Recognition of a beta strand in FdhD by a miniprotein

An exposed beta strand poses a twofold chemical problem. Its backbone offers hydrogen bonds to any strand that can align with it, but its side chains, whether charged, polar or hydrophobic, must be accommodated at the same time. Here the strand belonged to the sulfur carrier protein FdhD, and its partner was a designed binder of 64 residues. All structures and binding outcomes were estimated by computation, and none was measured.

Target sequence: MDRSFSARAADGSPKNERVAVEEPLQITLDGCPIAVVMRTPGHDLDLVRGFLVTEGILPSLTGIRRIDDEAVPNHLRVFLSDEAAFDPTRLQRHLFSASSCGICGKASIDRIVADFPPIPHPPRFPPSALLQAPDRLRAAQTTFATTGGLHGVGLFEASGSLLACREDIGRHNAVDKLIGHALAHELPLAESFLLVSGRVSFEIMQKALGARIPLVAAISAPSSLAIEFAQASGQSLVGFLRPPRFNVYAGELRD

Starting binder sequence: MYDLILKTNTGTRTYFPGISEESLLRTIEEAENWDPNDPDHPILDPFRDDPDVTFRVLSIRPSQ

This is the structural model for those sequences.
């Protein structure tokens, strides 16, 4: 999760610093390499489960026969059932994006939204739940507190209660870990909101849409493209969630 | 104490829950006279990068 390194404080005094671990994880699907992600070790099963769904490779976890996470370090091998439904167009786009100038099949918001159904009538969340979420996320983030180098992501119900928390050096990995955990434990994603500790990109909105998450909140700024995505998908987007204040860029809250 | 919601011409809503009457009046005055280049307008700082943004009061309610 983290490692200690020697450093110096601003006044020149020596100190030990704990920093996040970053290691590659190879993901194969029935023996075919589909991705290498640079992640913080831990919760790799969650990461891979989330990744497969949020990238549109699988519609759900149902098609997974097993995942081998033990045979080779930093290599998760996913084996599908014979009846597995998957989107070969999404897999093919992942394979081809490495050969072009980083287009990744994300040419327009309308095309990306069309890859996952919109949420035209999302549940609404009360402002009180949003206002409680940042402190609750911080209280659950033990690794974030020790290193300062991990992104935290929390899933919250409408009451403001934290359902799960995951961390990673990469924002998108932390989201995939959380969604993978929620899928495996059948947490109520469609009735929950996501809080990220950093900024929200359109990719985070897309992954949330694939998981049917109706609201994404960020402690920092959303990008313009994240706002446009939220408007098209029907999701709500909250930014600068720093109690007592926040901004609503898309969607509606409960009165 | 008051809950204030402002709305921008771009559709963004900015929420100020549980603010004092003094802060309410200051925030409304800053919104009405908003100048993204004025250092004496710190309250609406998140909106400085949009030079054409304008604000209107959407809601004022006593806090519960």
């Amino acid at each position: 999760m983290d490692r200690s390194f020697s450093a110096r404080a601003a006044d020149g005094s020596p100190k030990n610093e704990r920093v996040a671990v970053e290691e590659p994880l190879q993901i194969t699907l029935d023996g075919c390499p589909i991705a290498v992600v640079m992640r913080t070790p831990g919760h790799d099963l969650d990461l891979v489960r989330g990744f497969l769904v949020t990238e549109g490779i699988l519609p759900s976890l149902t098609g997974i026969r097993r995942i081998d996470d033990e045979a080779v370090p930093n290599h998760l091998r996913v084996f599908l059932s014979d009846e597995a439904a998957f989107d070969p167009t999404r897999l093919q786009r992942h394979l081809f994006s490495a050969s072009s100038c980083g287009i990744c099949g994300k040419a327009s918001i309308d095309r990306i939204v069309a890859d996952f159904p919109p949420i035209p009538h999302p549940p609404r969340f009360p402002p009180s739940a949003l206002l409680q979420a940042p402190d609750r996320l911080r209280a659950a983030q033990t690794t974030f507190a020790t290193t300062g180098g991990l992104h935290g992501v929390g899933l919250f119900e409408a009451s403001g209660s934290l359902l799960a928390c995951r961390e990673d050096i990469g924002r998108h990995n932390a989201v995939d870990k959380l969604i993978g955990h929620a899928l495996a434990h059948e947490l109520p994603l469609a009735e929950s909101f996501l809080l990220v500790s950093g900024r929200v990109s359109f990719e985070i909105m897309q992954k949330a849409l694939g998981a049917r998450i109706p609201l994404v909140a960020a402690i920092s700024a959303p990008s313009s493209l994240a706002i446009e995505f939220a408007q098209a998908s029907g999701q709500s987007l909250v930014g600068f969630l720093r109690p007592p204040r926040f901004n609503v860029y898309a969607g509606e809250l409960r009165d | 104490m008051y809950d204030l919601i402002l709305k921008t011409n771009t559709g963004t809503r900015t929420y100020f829950p549980g603010i004092s009457e003094e802060s309410l009046l200051r925030t409304i005055e800053e919104a009405e006279n908003w100048d993204p280049n004025d250092p004496d307008h710190p309250i609406l700082d998140p909106f400085r990068d949009d030079p054409d943004v304008t604000f209107r009061v959407l809601s004022i309610r006593p806090s519960q």

In the starting model, the binder's second strand ran alongside the target strand, with backbone hydrogen bonds from binder Arg13 and Tyr15 to target Val248 and Phe246, respectively. A binder loop added contacts through Ile43, Pro46 and Phe47. Each step altered the template, meaning the best design up to that point. Throughout, residues numbered above 64 belong to the target, and the rest to the binder.

1. The binder with proline 46 changed to glutamate was predicted to bind far more strongly than the starting template. Proline had rested against target Phe240. Glutamate preserved that contact while adding a salt bridge to Arg245 and a hydrogen bond to Asn247. Its carboxylate probably satisfied polar groups to which the proline ring could offer nothing, and the change was carried forward.

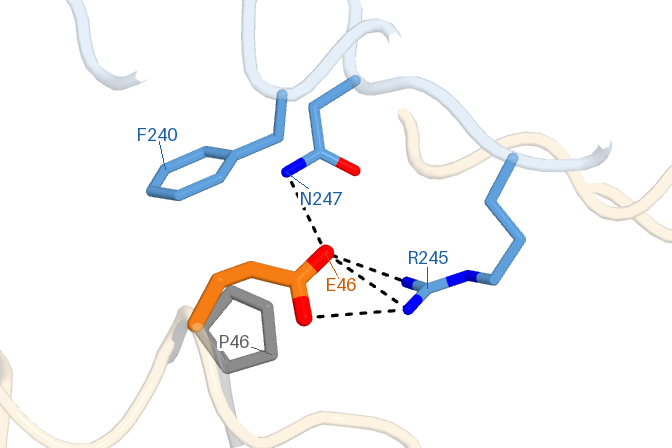
Binder proline 46 to glutamate, with the old side chain in gray, the new one in orange, and target Phe240, Arg245 and Asn247 in blue. These views use one predicted model apiece and draw its polar contacts as dashes; the text counts only contacts that most of the models share.

2. In the binder's second strand, changing phenylalanine 16 to valine decreased the predicted affinity. Both side chains lay against target Arg245, but the short, branched valine presumably covered less of it than a flat ring did. New contacts from binder Thr12 to Asn247 and from Tyr15 to Pro127 did not compensate, and Phe16 stayed.

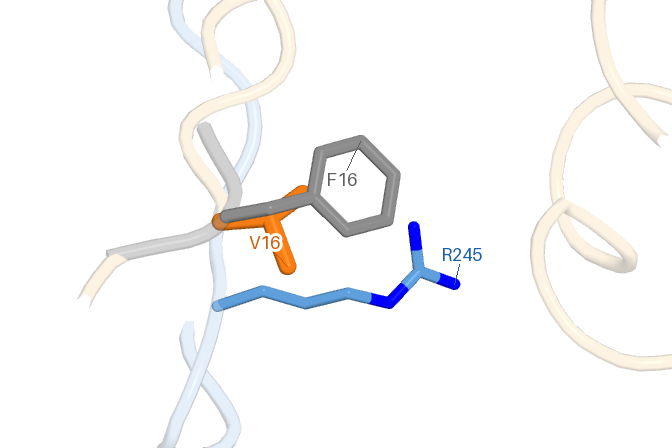
Binder phenylalanine 16 to valine, beside target Arg245.

3. Changing threonine 12 to lysine seemed to diminish the modelled affinity greatly. Threonine had met target Tyr249 at one end of the paired strand. The lysine variant could not be placed reliably on the target, so no particular contact could account for the loss. The template was unchanged.

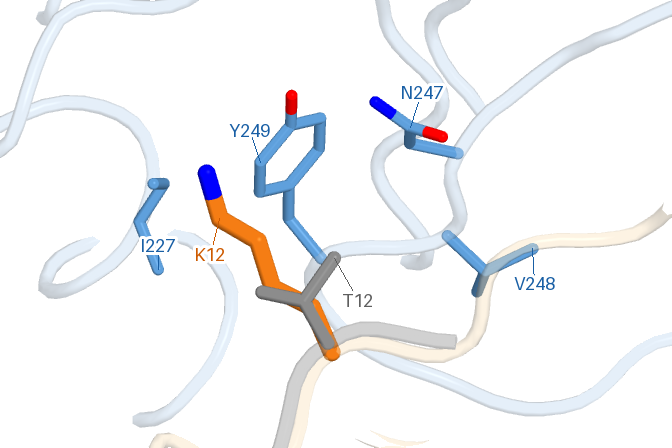
Binder threonine 12 to lysine, superimposed on the earlier design's pose, with target Ile227, Asn247, Val248 and Tyr249.

4. Given proline 17 to serine, the variant was expected to surpass the template in binding. At the other end of the strand, a nonpolar contact with target Pro244 gave way to a backbone hydrogen bond with the same residue. Proline lacks an amide hydrogen, so replacing it probably allowed the strand pairing to extend. Binder Tyr15 also reached Pro127, and this variant became the template.

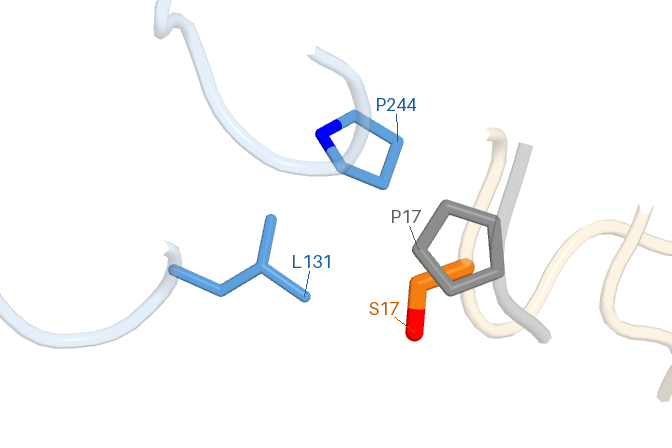
Binder proline 17 to serine, with target Leu131 and Pro244.

5. The binder with arginine 13 changed to methionine was comparable to the template in predicted affinity. Methionine retained the backbone hydrogen bond and packing with target Val248, but lost arginine's salt bridge to Glu252 and its hydrogen bond to the Gly251 backbone. Those polar contacts apparently brought little net benefit, perhaps because water competed for them. Arg13 was retained.

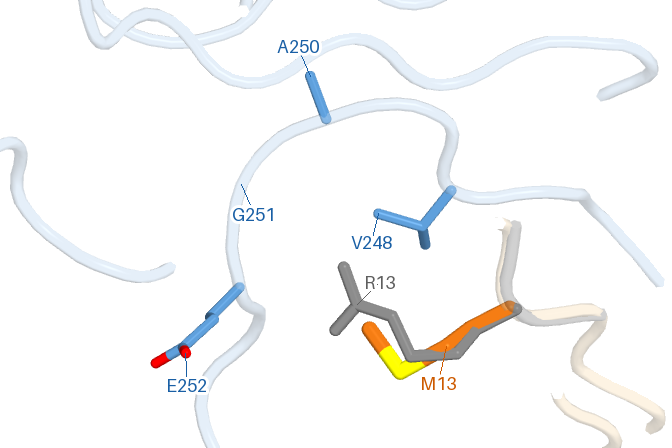
Binder arginine 13 to methionine, with target Val248, Ala250, Gly251 and Glu252.

6. Within the binder, changing phenylalanine 16 to tyrosine lowered the computed affinity. The ring still lay against target Arg245, and the added hydroxyl formed a hydrogen bond to it, so the contacts alone did not explain the decline. Taking water away from the hydroxyl may have cost more than the bond returned. Phenylalanine again remained.

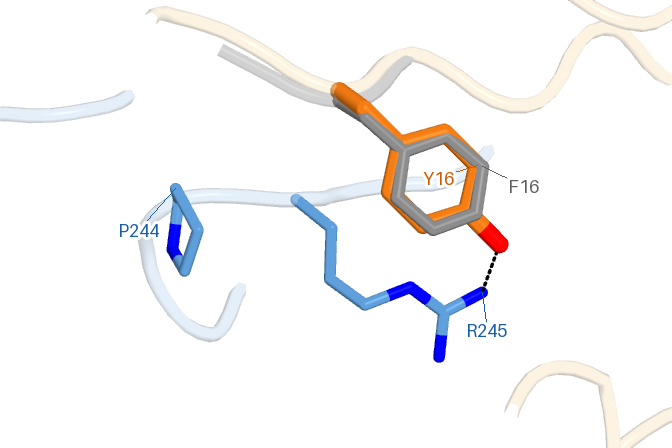
Binder phenylalanine 16 to tyrosine, with target Pro244 and Arg245.

7. Changing isoleucine 43 to glutamine appeared to weaken predicted binding sharply. This loop position bonded to target Arg245 through its backbone both before and after, leaving no evident loss at the interface. The hydrophobic isoleucine may have helped to hold the loop in shape, and it was kept.

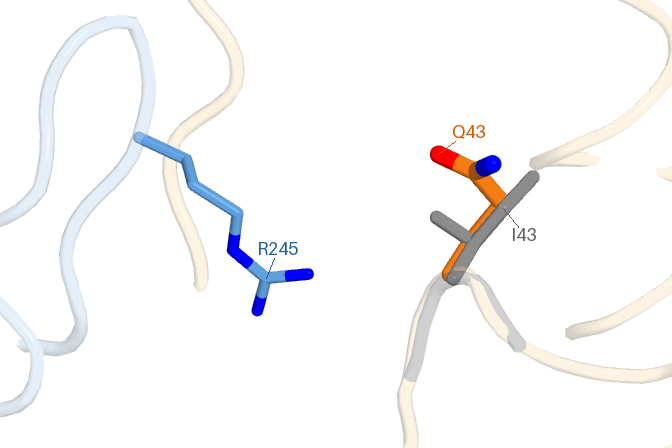
Binder isoleucine 43 to glutamine, beside target Arg245.

8. With threonine 14 changed to serine, the variant was expected to bind better than the template. From the middle of the strand, threonine had formed a hydrogen bond to target Asn247; serine bonded to Arg245 as well. Removing the methyl group plausibly freed the hydroxyl to settle between these partners. Ser14 entered the template.

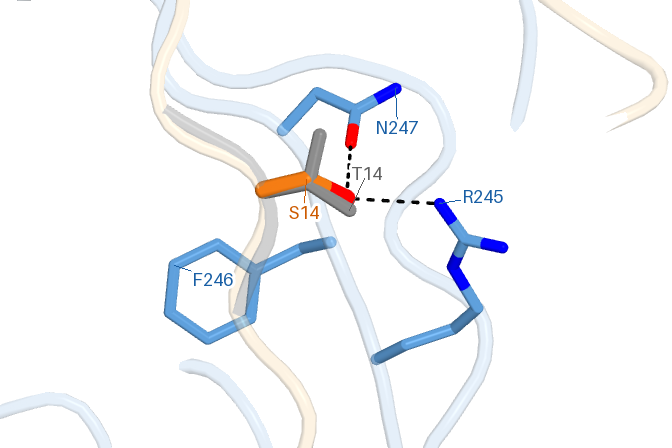
Binder threonine 14 to serine, with target Arg245, Phe246 and Asn247.

9. The binder with threonine 12 changed to histidine was modelled as a far weaker partner than the template. Histidine still touched target Tyr249, so the contacts gave no clear reason. Like lysine, however, it lacks the branch at the beta carbon that suits threonine to a strand, and this may have mattered. The change was discarded.

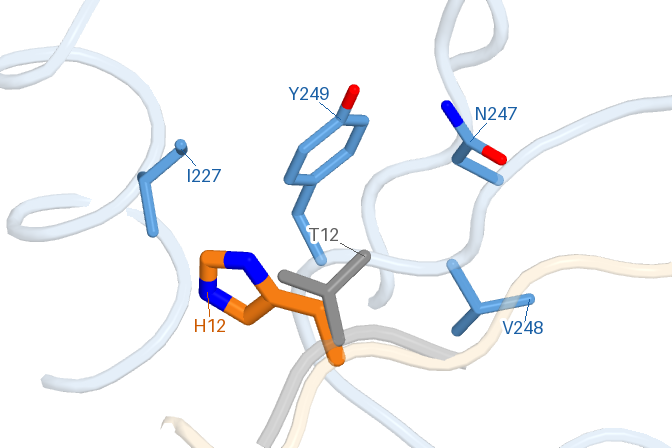
Binder threonine 12 to histidine, with target Ile227, Asn247, Val248 and Tyr249.

10. Changing tyrosine 15 to arginine together with isoleucine 19 to leucine greatly decreased the binder's predicted affinity. Tyrosine had occupied a hydrophobic patch formed by target Pro127, Phe246, Val248 and Leu253. Arginine kept the backbone bond and gained a salt bridge to Asp255, but lost Val248. Further along the strand, Leu19 gave up isoleucine's marginal contact with Pro244, which binder Ser17 now leaned against. A charge in the hydrophobic patch was a plausible cause, although the effects of the changes could not be separated. Neither was kept.

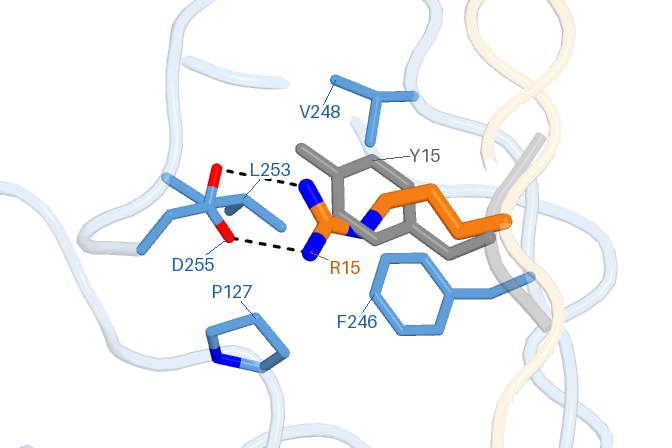
Binder tyrosine 15 to arginine, with target Pro127, Phe246, Val248, Leu253 and Asp255.

11. Changing threonine 12 to isoleucine and serine 17 to isoleucine seemed to enhance the computed affinity. Ile12, beta-branched like threonine, contacted target Asn247 as well as Tyr249. Ile17 preserved the backbone bond to Pro244 and reached Leu131 on a target helix, while binder Ile19 settled against Pro244. Fuller packing probably helped, but neither change could be credited alone. Both passed into the template.

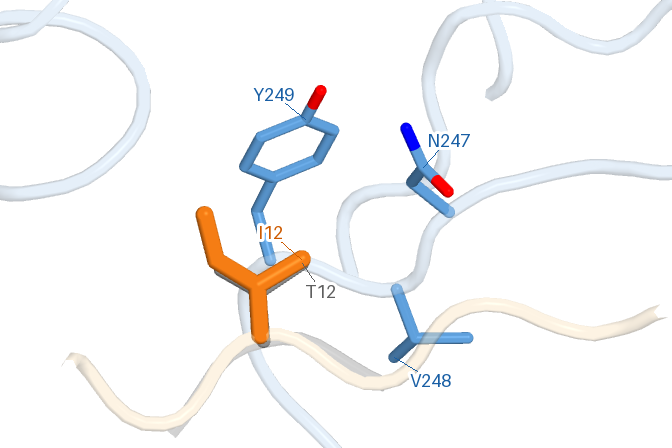
Binder threonine 12 to isoleucine, with target Asn247, Val248 and Tyr249.

12. Given arginine 61 to valine, the variant was expected roughly to equal the template in binding. Neither residue at this position on the binder's third strand made lasting contact with the target, which probably explained why the lost charge mattered little. The template kept Arg61.

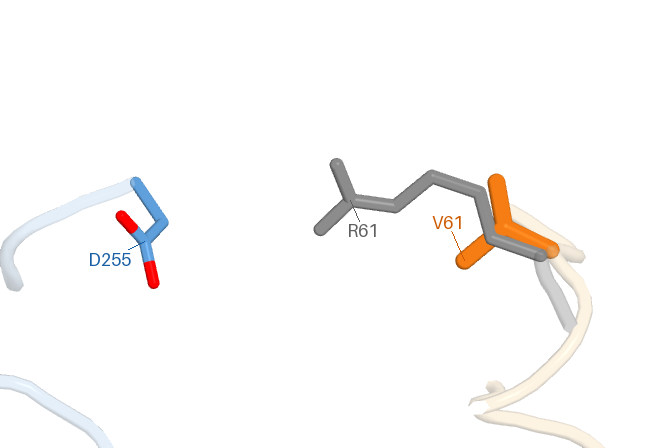
Binder arginine 61 to valine, with target Asp255.

13. The binder with phenylalanine 47 changed to arginine was predicted to bind far more weakly than the template. The ring had extended from the loop onto target Asn247, whereas arginine found no stable partner on the target. Phenylalanine may have both supported the loop and sheltered the hydrogen bonds around Asn247. It remained in place.

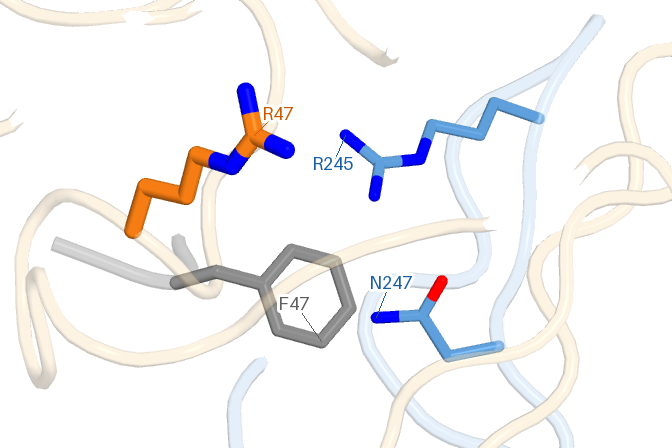
Binder phenylalanine 47 to arginine, with target Arg245 and Asn247.

14. Within the paired strand, changing serine 14 to aspartate greatly reduced the modelled affinity. A salt bridge to target Arg245 replaced serine's hydrogen bonds to Arg245 and Asn247, and binder Ile19 lost contact with Pro244. With binder Glu46 already serving that arginine, another carboxylate may have brought repulsion and a heavy cost of dehydration. Serine was retained.

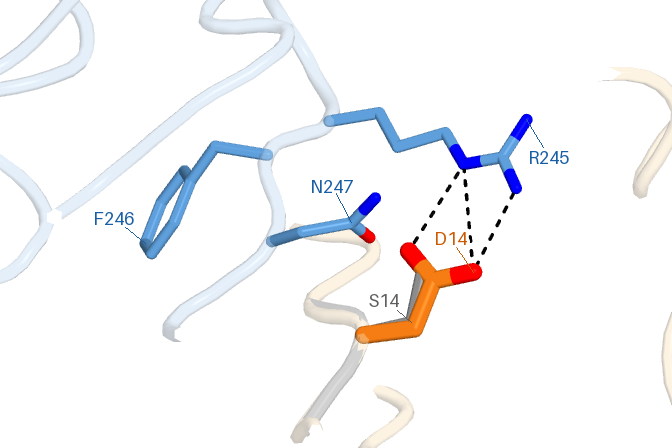
Binder serine 14 to aspartate, with target Arg245, Phe246 and Asn247.

15. Changing glutamate 46 to histidine and phenylalanine 47 to asparagine appeared to diminish predicted affinity severely. His46 maintained the contact with target Phe240 and the hydrogen bond to Asn247, but not the salt bridge to Arg245. Asn47 lost the ring's contact with Asn247, and binder Ser14 no longer bonded to Arg245. The loss probably reflected this weakened network, though the share of each change was unresolved. Both were discarded.

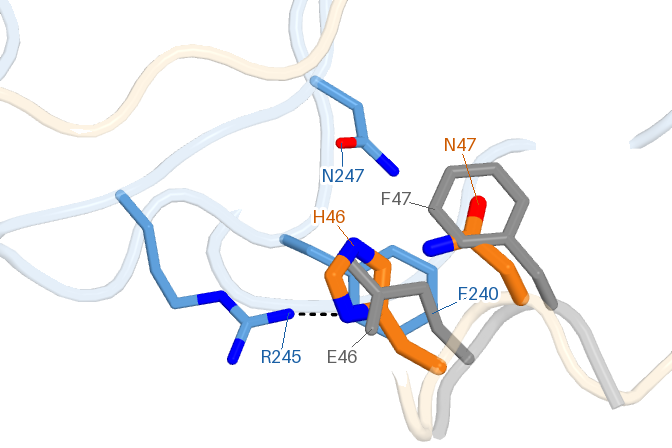
Binder glutamate 46 to histidine and phenylalanine 47 to asparagine, with target Phe240, Arg245 and Asn247.

16. Given tyrosine 15 to leucine and glutamate 46 to tyrosine, the variant was expected to fall far short of the template in binding. Leu15 kept the backbone bond but touched only Phe246 of the target's hydrophobic patch. Tyr46 lay against Phe240 and Arg245 without glutamate's polar bonds, and binder Phe47 lost Asn247. Either the poorer coverage or the missing carboxylate could have contributed, and the template stood.

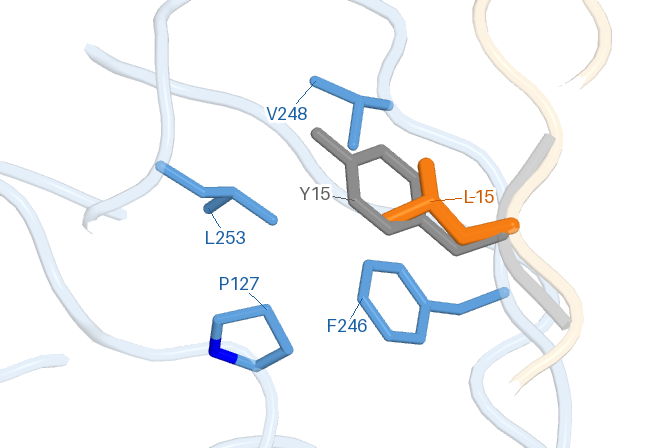
Binder tyrosine 15 to leucine, with target Pro127, Phe246, Val248 and Leu253.

17. The binder with arginine 26 changed to alanine was predicted to bind about as well as the template. This position on the first helix did not engage the target consistently in either form, so its long side chain appeared dispensable for recognition. The change was not adopted.

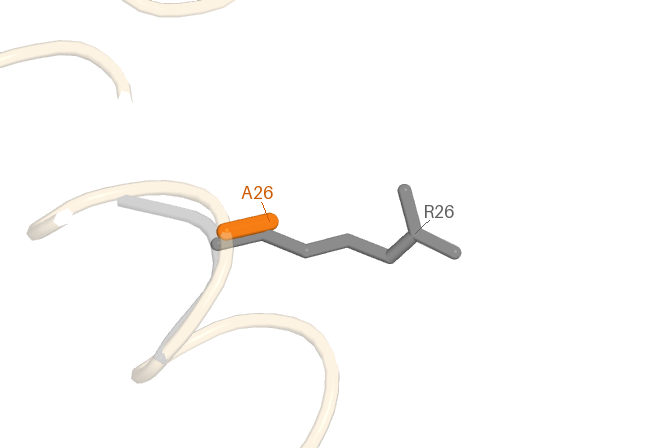
Binder arginine 26 to alanine, with no target residue near enough to be drawn.

18. Changing the binder's serine 14 to glutamate decreased its computed affinity. Glutamate only grazed target Phe246 and Asn247, and serine's hydrogen bonds to Arg245 and Asn247 disappeared. Together with the threonine and aspartate variants, this suggested a site best suited to a small, neutral hydroxyl. Ser14 stayed.

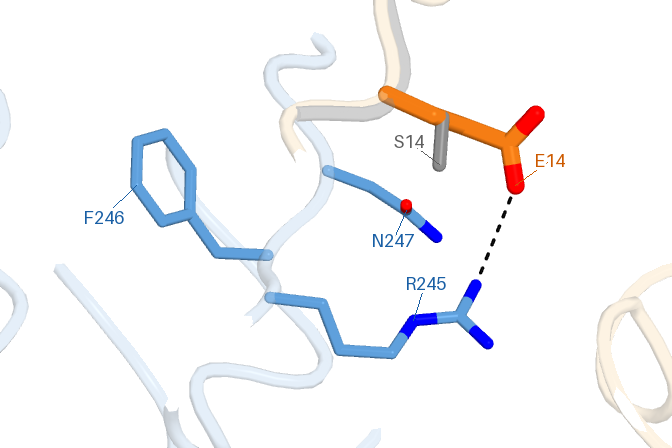
Binder serine 14 to glutamate, with target Arg245, Phe246 and Asn247.

The best design overall was the template from step 11, which differed from the start in carrying Ile12, Ser14, Ile17 and Glu46. Its interface was modelled with confidence, and its predicted binding was far better than that of the starting binder.

Final binder sequence: MYDLILKTNTGIRSYFIGISEESLLRTIEEAENWDPNDPDHPILDEFRDDPDVTFRVLSIRPSQ

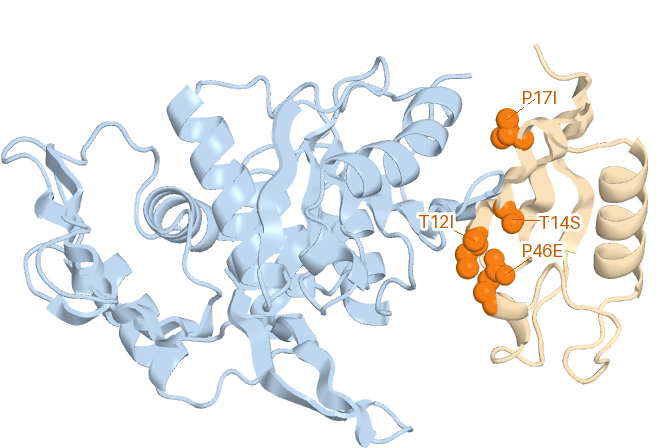
The whole final complex, with the target in pale blue, the binder in pale orange, and the side chains that differ from the start as orange spheres.

For this target, the predictions favored a binder strand paired through the backbone at positions 13, 15 and 17. They preferred a beta-branched residue at 12, tyrosine at 15 across the hydrophobic patch, phenylalanine at 16 against target Arg245, and a residue with an amide hydrogen at 17. The evidence for Tyr15, Ile12 and Ile17 came only from paired changes. Around target Arg245 and Asn247, the favored arrangement was a small hydroxyl at binder position 14 and a carboxylate at 46, supported by hydrophobic Ile43 and aromatic Phe47.

The changes tried at binder positions 13, 26 and 61 mattered little. The predictions argued against lysine or histidine at 12, an acid at 14, valine or tyrosine at 16, proline at 17, and polar replacements at 43 or 47. An added salt bridge or hydrogen bond did not guarantee a predicted gain, and the favored ones left the existing polar network intact.